Side-chain substitutions in a minibinder against ribosomal protein uL16c

The binder covers a mixed surface on the large ribosomal subunit protein uL16c of Oltmannsiellopsis viridis. On one side is a helix bearing several charged side chains. Beside it, a strand runs into a loop, offering backbone groups for hydrogen bonding and nonpolar side chains for packing, with a tryptophan from another strand close by. All structures and binding effects described here are predictions from a model, and none is an experimental finding.

The target sequence is: MLSPKRTKYRRYHRGRMKGKAMRGNKLTYGDFALQSLEPGWLTSRQIEAGRRVLTRYVRRTGKLWIRIFPDKPITMRPADTRMGKGKGAPEFWVAVVKPGTMIYEITGVTEPIARSAMRITAYKMPVKTQFVAR

The starting binder, a helical protein of 92 residues, is: SAEELVERLARIFDRAQEAEERGEDPAEVMRRARREAGRVLERLRRRLSRYPEFRRLYERWRGYGERESPSLDLLALFASRFQNVVEEIARQ

Here is the predicted structure of the unmutated complex.
Amino acid sequence: MLSPKRTKYRRYHRGRMKGKAMRGNKLTYGDFALQSLEPGWLTSRQIEAGRRVLTRYVRRTGKLWIRIFPDKPITMRPADTRMGKGKGAPEFWVAVVKPGTMIYEITGVTEPIARSAMRITAYKMPVKTQFVAR
Amino acid sequence: SAEELVERLARIFDRAQEAEERGEDPAEVMRRARREAGRVLERLRRRLSRYPEFRRLYERWRGYGERESPSLDLLALFASRFQNVVEEIARQ
């Protein structure tokens, strides 16, 4: 065991994802949820892909809540102020999740349908997840 | 009604995503979608500006609208969040 622990941090400060979620870790709005089991960043593209899956299952009979929002802009390169240019535009946006964070909640469907829908949605996520029922 | 306006907002971004998938020019799709969404959101603002949760979300939307590069995916998530806020207000 002589290899140093590989740093997994990037300049996006992933160390701030330590610990379990203290907020948004309980089923609040719907009957079923998809819950993160790992810390991570979910891009707006990943979150929207999951929204589209779940909407197909619930759009006539139920409701969907997205418990997270991608508020964190990620830029790959700081603006160079010597050239008179402003702040660089974000290349993508992410939501930061911790173990226990609820990602989606749904209602208005049966448990087998909800479980199937959440399984497909989980494949879109970059972190391990679990299905939660009320 | 506010509920009809938020449904229209969601349809704007669903149609925009579909248009982009069909191969329409992404810049034109985005410009059109943002213009249409802006009109709907201004009507929502006139109805709902007294509610702090709506104002906070509207100001976040405006902040992104002043930036160079929100994606259609990010804007569609805003539409979903507006829908939830409007529904919450209507239950009061």
């Amino acid at each position: 065991m002589l290899s140093p622990k590989r740093t997994k941090y990037r300049r996006y400060h992933r160390g701030r994802m330590k610990g379990k979620a203290m907020r948004g870790n309980k089923l609040t709005y719907g009957d079923f949820a998809l819950q993160s089991l790992e810390p991570g960043w979910l891009t707006s593209r990943q979150i929207e892909a999951g929204r589209r899956v779940l909407t197909r299952y619930v759009r006539r009979t139920g409701k969907l809540w997205i418990r997270i929002f991608p508020d964190k802009p990620i830029t790959m390169r700081p603006a160079d102020t010597r050239m008179g240019k402003g702040k660089g535009a974000p290349e993508f946006w992410v939501a930061v999740v911790k173990p226990g964070t609820m990602i989606y909640e749904i209602t208005g469907v049966t448990e087998p349908i909800a479980r199937s829908a959440m399984r497909i949605t989980a494949y879109k996520m970059p972190v391990k997840t679990q299905f939660v029922a009320r | 009604s506010a509920e009809e306006l938020v449904e229209r907002l969601a349809r704007i971004f669903d149609r925009a995503q579909e248009a982009e998938e069909r191969g329409e020019d992404p810049a034109e799709v985005m410009r059109r979608a943002r213009r249409e969404a802006g009109r709907v959101l201004e009507r929502l603002r006139r109805r709902l500006s007294r509610y702090p949760e709506f104002r906070r979300l509207y100001e976040r939307w405006r902040g992104y609208g002043e930036r160079e590069s929100p994606s259609l995916d990010l804007l569609a998530l805003f539409a979903s969040r507006f829908q939830n806020v409007v529904e919450e207000i209507a239950r009061q």

The binder's fourth helix supplies much of the interface, lying against target S44, I47, E48, F69 and P70. Its first helix faces target E48, R51 and R52, while its third helix and the following loop reach target F69, D71 and W93. Each candidate is made from, and compared with, the template, meaning the best design so far.

We begin with R81->I in the binder's fourth helix. The arginine hydrogen-bonds to the backbone of target I66 and I68 and packs against target F69. The predicted effect is a far looser hold on the target. The model finds no reliable bound arrangement, so new contacts cannot be described. Isoleucine is short and has no side-chain hydrogen-bond donor, which suggests that the lost backbone bonds matter.

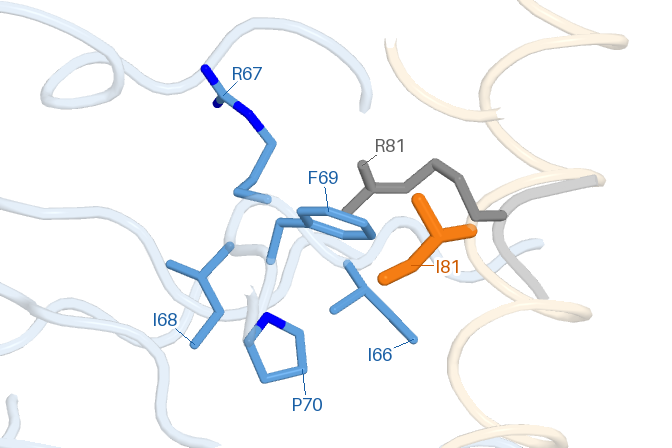
R81->I, with the old side chain in gray, the new one in orange, and target I66, R67, I68, F69 and P70 in blue. Throughout, dashed lines are the polar contacts of just the one model drawn; the description keeps to bonds found in a majority of the models.

The next candidate carries F78->W, at a binder position that rests on target F69. Compared with the template, it is predicted to have reduced affinity. The tryptophan still meets F69, but contacts shift elsewhere. Binder R81 gains a salt bridge to target D71, while binder R60 leaves F69 and binder Q17 loses its hydrogen bond to target E48. The larger ring may be disturbing the fit of its neighbors.

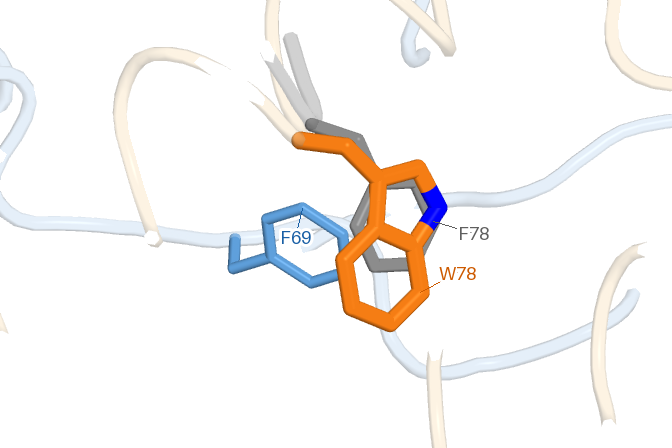
F78->W beside target F69.

Binder L77 sits among target S44, I47, E48 and P70. When it comes to L77->K, predicted binding gets much worse, and no dependable placement emerges. Although lysine could in principle pair with E48, it probably puts a charge where water is largely excluded, while giving up the branched nonpolar shape of leucine.

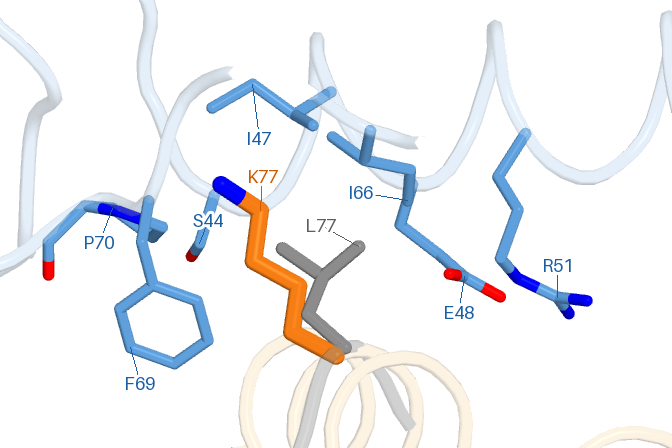
L77->K laid onto the earlier design's pose, with target residues including S44, I47, E48 and P70.

One helical turn away, binder L74 packs against target S44, F69 and W93. Following L74->Y, the complex is predicted to be less stable. Tyrosine keeps these partners and adds target P70, so lost contacts do not explain the result. Its rigid ring and polar hydroxyl may suit this mostly nonpolar site less well than leucine does.

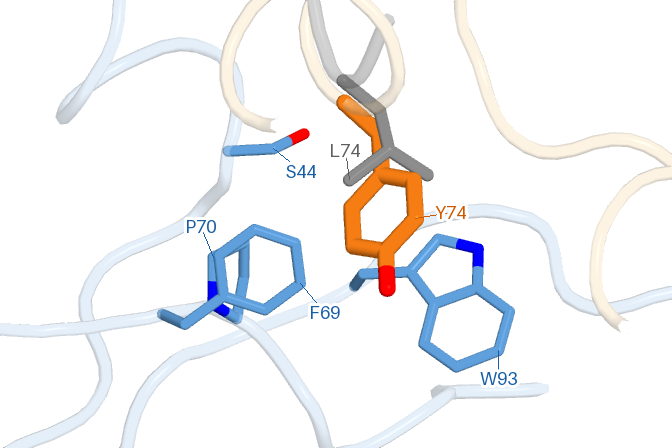
L74->Y among target S44, F69, P70 and W93.

A double substitution combines D73->A and S80->K. Binder D73 lies against target R45 and E48, forming a salt bridge with the former, and binder S80 only grazes target R51 and I66. The mutant's predicted binding is greatly diminished. Alanine retains the packing without the salt bridge, while lysine reaches target L64 and I66 and hydrogen-bonds to the L64 backbone. Removing an acid and adding a base could both be unfavorable against an arginine-rich surface, but their effects cannot be separated.

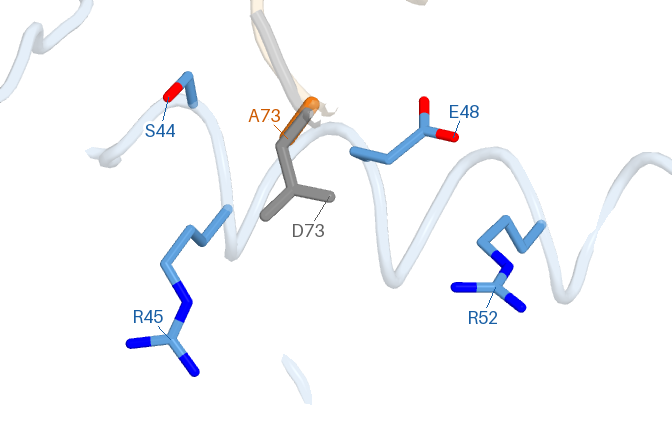
D73->A with target S44, R45, E48 and R52.

The substitution R81->S returns to the binder arginine that bonds to the backbone of target I66 and I68. Introducing serine sharply decreases predicted affinity, and the model cannot settle on a complex. Serine can donate a hydrogen bond but is probably too short to span the gap. Together with the isoleucine result, this implies that the position needs both reach and donors.

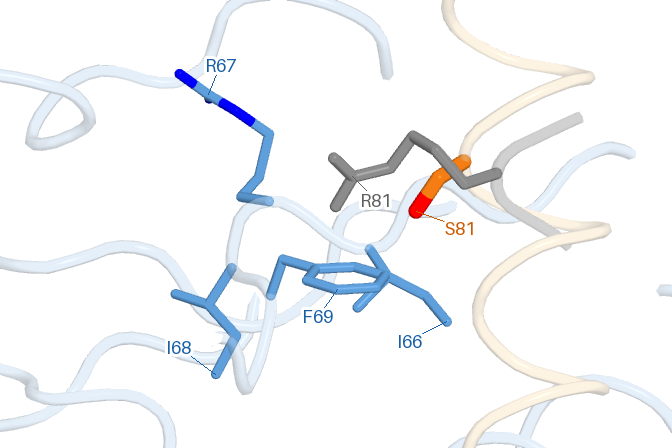
R81->S with target I66, R67, I68 and F69.

Another candidate pairs R67->M with E87->F. Binder R67, in a loop, lies on target W93, and binder E87 has only slight contact with target K63. The predicted hold on the target is looser. Methionine leaves W93 and merely brushes target K87, while phenylalanine packs on K63. Losing an arginine against an aromatic ring may be costly, as may losing an acid near a lysine, and either could be responsible.

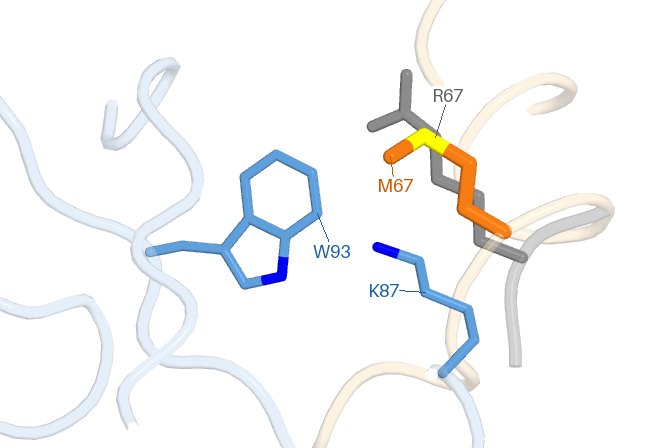
R67->M with target K87 and W93.

In the binder's first helix, Q17 hydrogen-bonds to target E48. Relative to the template, Q17->D is predicted to reduce affinity severely, and it yields no trustworthy bound structure. The likely reason is that aspartate replaces a hydrogen-bond donor with a shorter, negative side chain that the glutamate would repel.

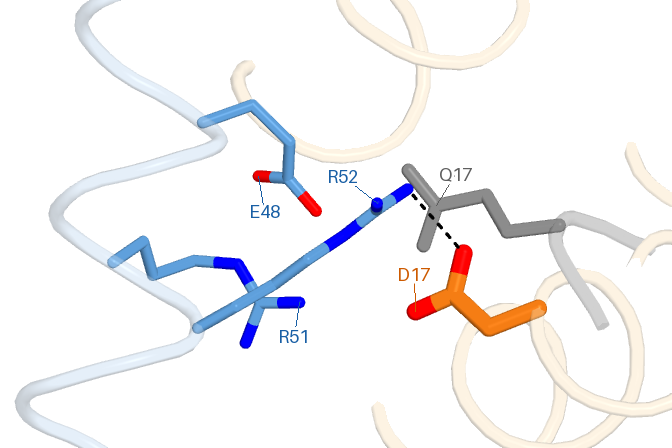
Q17->D near target E48, R51 and R52.

The substitutions R60->E and S80->E are made together. Binder R60, in the third helix, packs on target F69 and forms a salt bridge with target D71, whereas binder S80 lies at the fringe of target R51 and I66. Here, predicted binding gets far worse, and the binder's position becomes uncertain. Reversing the charge opposite D71 is a plausible cause, although the glutamate at binder position 80 may contribute too.

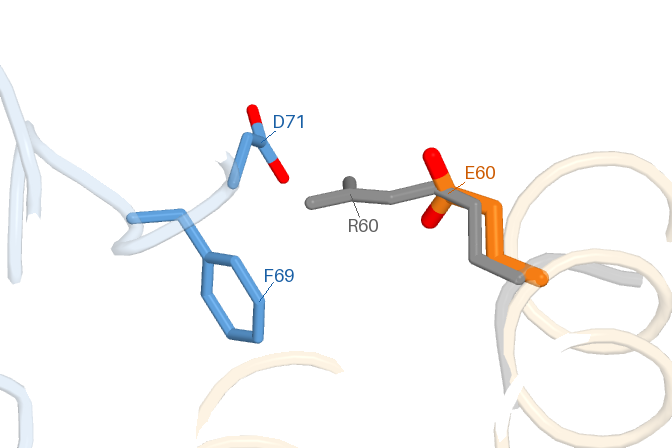
R60->E laid onto the earlier design's pose, with target F69 and D71.

Farther along the fourth helix, binder N84 makes only glancing contact with target L64, W65 and I66. Following N84->Q, the modelled complex is more stable. Glutamine packs on W65 and hydrogen-bonds to the backbone of I66. Its extra methylene group apparently brings the same amide within comfortable reach of the strand. This candidate becomes the template.

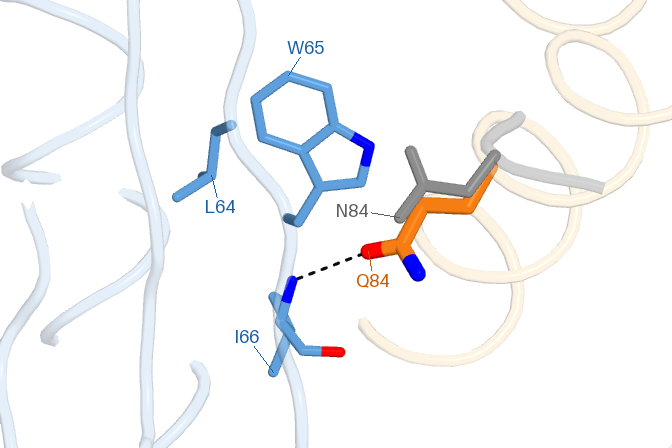
N84->Q beside target L64, W65 and I66.

The next pair is L74->Q and E87->V. The binder leucine contacts target S44, F69 and W93, and the glutamate lightly touches target K63. Predicted binding of this mutant is strongly diminished, with no convincing docked structure. A polar amide is probably a poor partner for the aromatic rings around binder position 74. However, valine also removes a charge and favors helices less, so the cause remains unresolved.

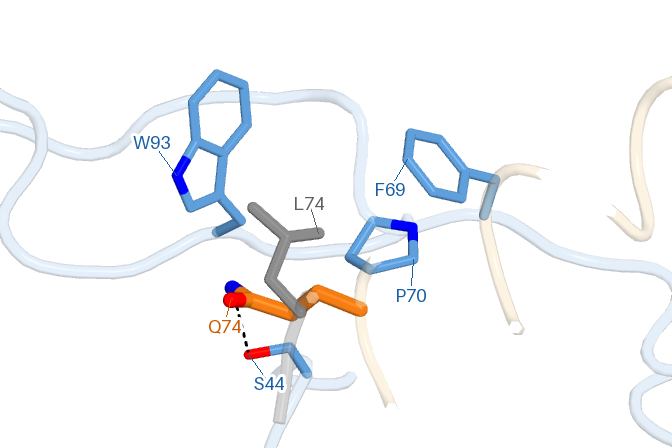
L74->Q among target S44, F69, P70 and W93.

In A76->R with Q84->N, the binder alanine starts against target E48, and the glutamine against target W65 and the I66 backbone. Introducing the pair greatly decreases predicted affinity. The arginine packs on E48 but also on target R51, bringing like charges together. Asparagine keeps a bond to I66 but loses W65, and binder R81 loses its own bond to I66. The earlier comparison of asparagine with glutamine suggests that the reversion accounts for some of the decline, and repulsion may add to it.

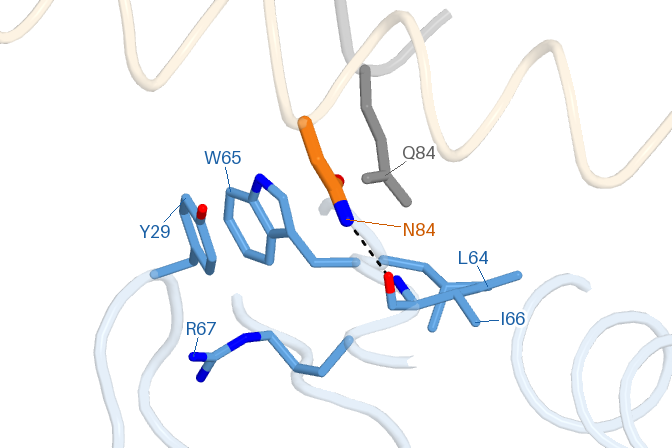
Q84->N with target residues including L64, W65 and I66.

A further candidate combines Q17->R and G65->S. Binder Q17 hydrogen-bonds to target E48, while binder G65, in the third helix, has no lasting target contact. The predicted effect is a tighter hold. Arginine forms a salt bridge with E48 and packs on both E48 and target R52, despite sharing the latter's charge. Elsewhere, binder L74 gains target P70, and binder E87 forms a salt bridge with target K63. A favorable charge opposite E48 would fit the aspartate result. Serine makes no steady contact but might stabilize its helix, so neither substitution can take sole credit. Both are carried into the new template.

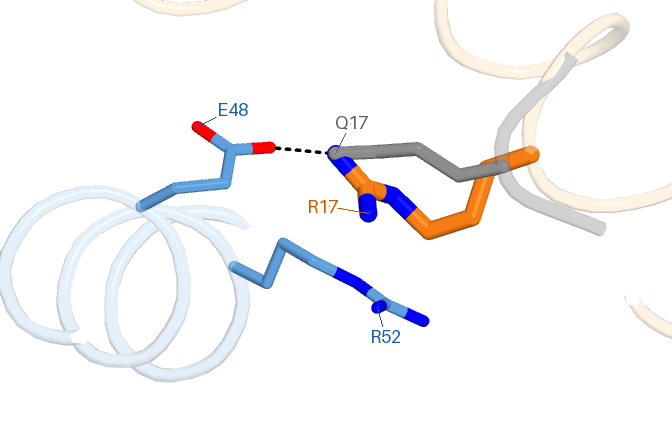
Q17->R with target E48 and R52.

Binder L74 now touches target S44, F69, P70 and W93. Compared with this template, L74->E is predicted to reduce affinity greatly. Glutamate hydrogen-bonds to S44 and retains W93, but loses F69 and P70, and binder R81 loses its bond to the target I66 backbone. The new hydrogen bond probably cannot repay lost packing and a partly buried charge. All the replacements tried here are consistent with a preference for a medium-sized nonpolar side chain.

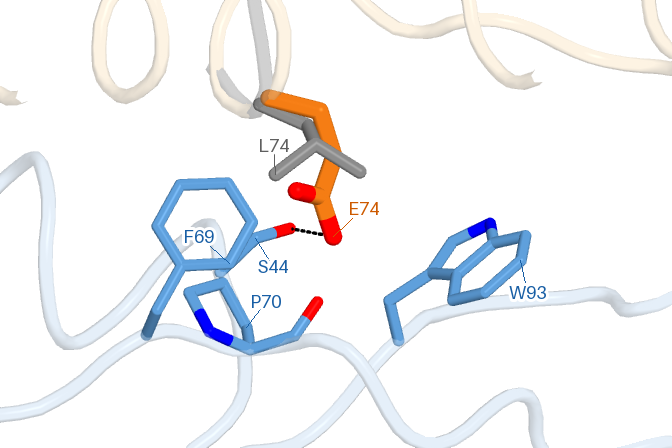
L74->E among target S44, F69, P70 and W93.

The substitutions R67->I and Q84->A alter the binder arginine on target W93 and the glutamine on target W65 and I66. With this pair, predicted binding gets much worse. Isoleucine still packs on W93, but alanine has no steady partner, and binder L74 loses target P70. The missing glutamine contacts are a likely contributor, though isoleucine may also be an imperfect stand-in for arginine.

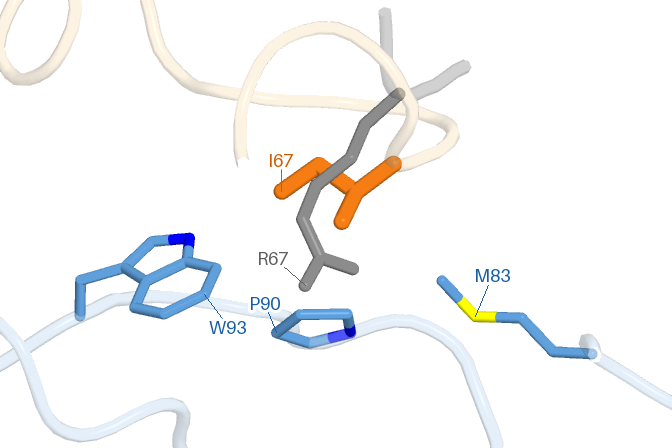
R67->I with target M83, P90 and W93.

Near the binder's C-terminus, R91 only skims target Y29. Following R91->I, the complex is predicted to be about equally stable. Isoleucine makes no lasting contact, and the salt bridge from binder E87 to target K63 disappears. Both peripheral interactions therefore seem to contribute little. The template is retained.

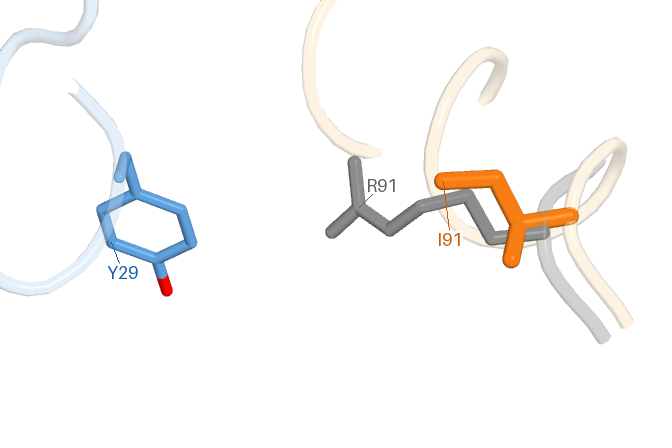
R91->I near target Y29.

The substitution Q84->R replaces the binder glutamine that packs on target W65 and bonds to the target I66 backbone. The mutant's predicted binding is diminished. Arginine preserves both interactions but brings a positive charge close to target R67, and this repulsion may explain the decline. Among the residues tried, glutamine seems best at combining reach with neutrality.

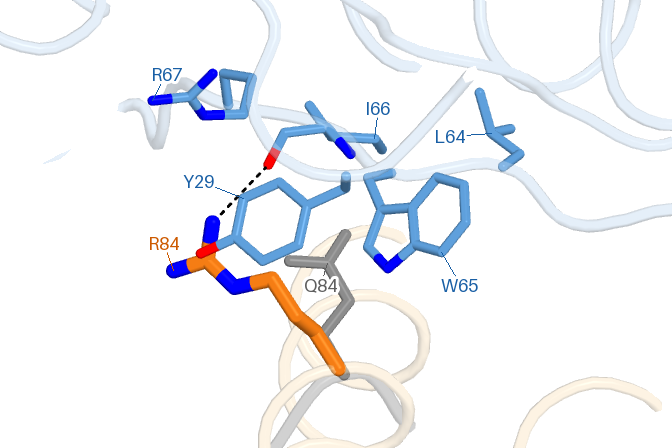
Q84->R with target residues including W65, I66 and R67.

The best design overall carries Q17->R, G65->S and N84->Q. It is predicted to bind far better than the starting design, and its interface is modelled with confidence.

Its sequence is: SAEELVERLARIFDRAREAEERGEDPAEVMRRARREAGRVLERLRRRLSRYPEFRRLYERWRGYSERESPSLDLLALFASRFQQVVEEIARQ

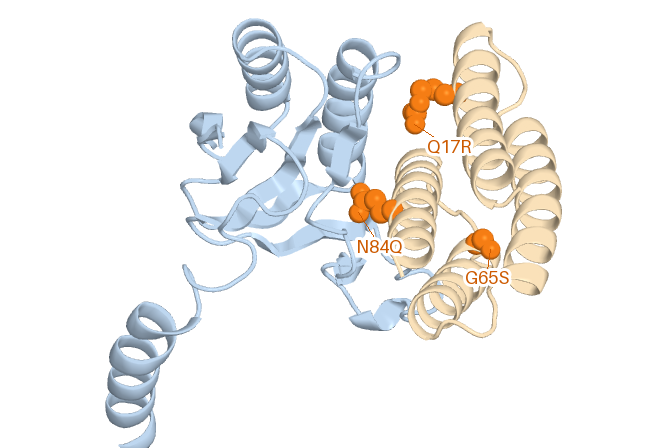
The whole final complex, with the target in pale blue, the binder in pale orange, and side chains that differ from the start as orange spheres.

The predictions favor a binder whose fourth helix combines close nonpolar packing with hydrogen bonds to the target backbone. Leucines at binder positions 74 and 77 cover the patch around target S44, I47, F69, P70 and W93, with binder F78 against F69. Charge at 74 or 77 and larger aromatic rings at 74 or 78 are disfavored. The target backbone at I66 and I68 calls for long donors: arginine at binder position 81 and neutral glutamine at 84, where shorter side chains or a positive charge fare less well.

Around this center, the predictions favor matched charges, with binder R17 opposite target E48 and an acid at that position best avoided. Binder R60 at target D71, D73 near target R45 and R67 on target W93 are worth keeping, as is the small A76 near target R51, although the evidence for each comes only from paired substitutions. Binder D14 and E21 form salt bridges with target R51 and R52 but remain untested, while position 91 appears tolerant of change.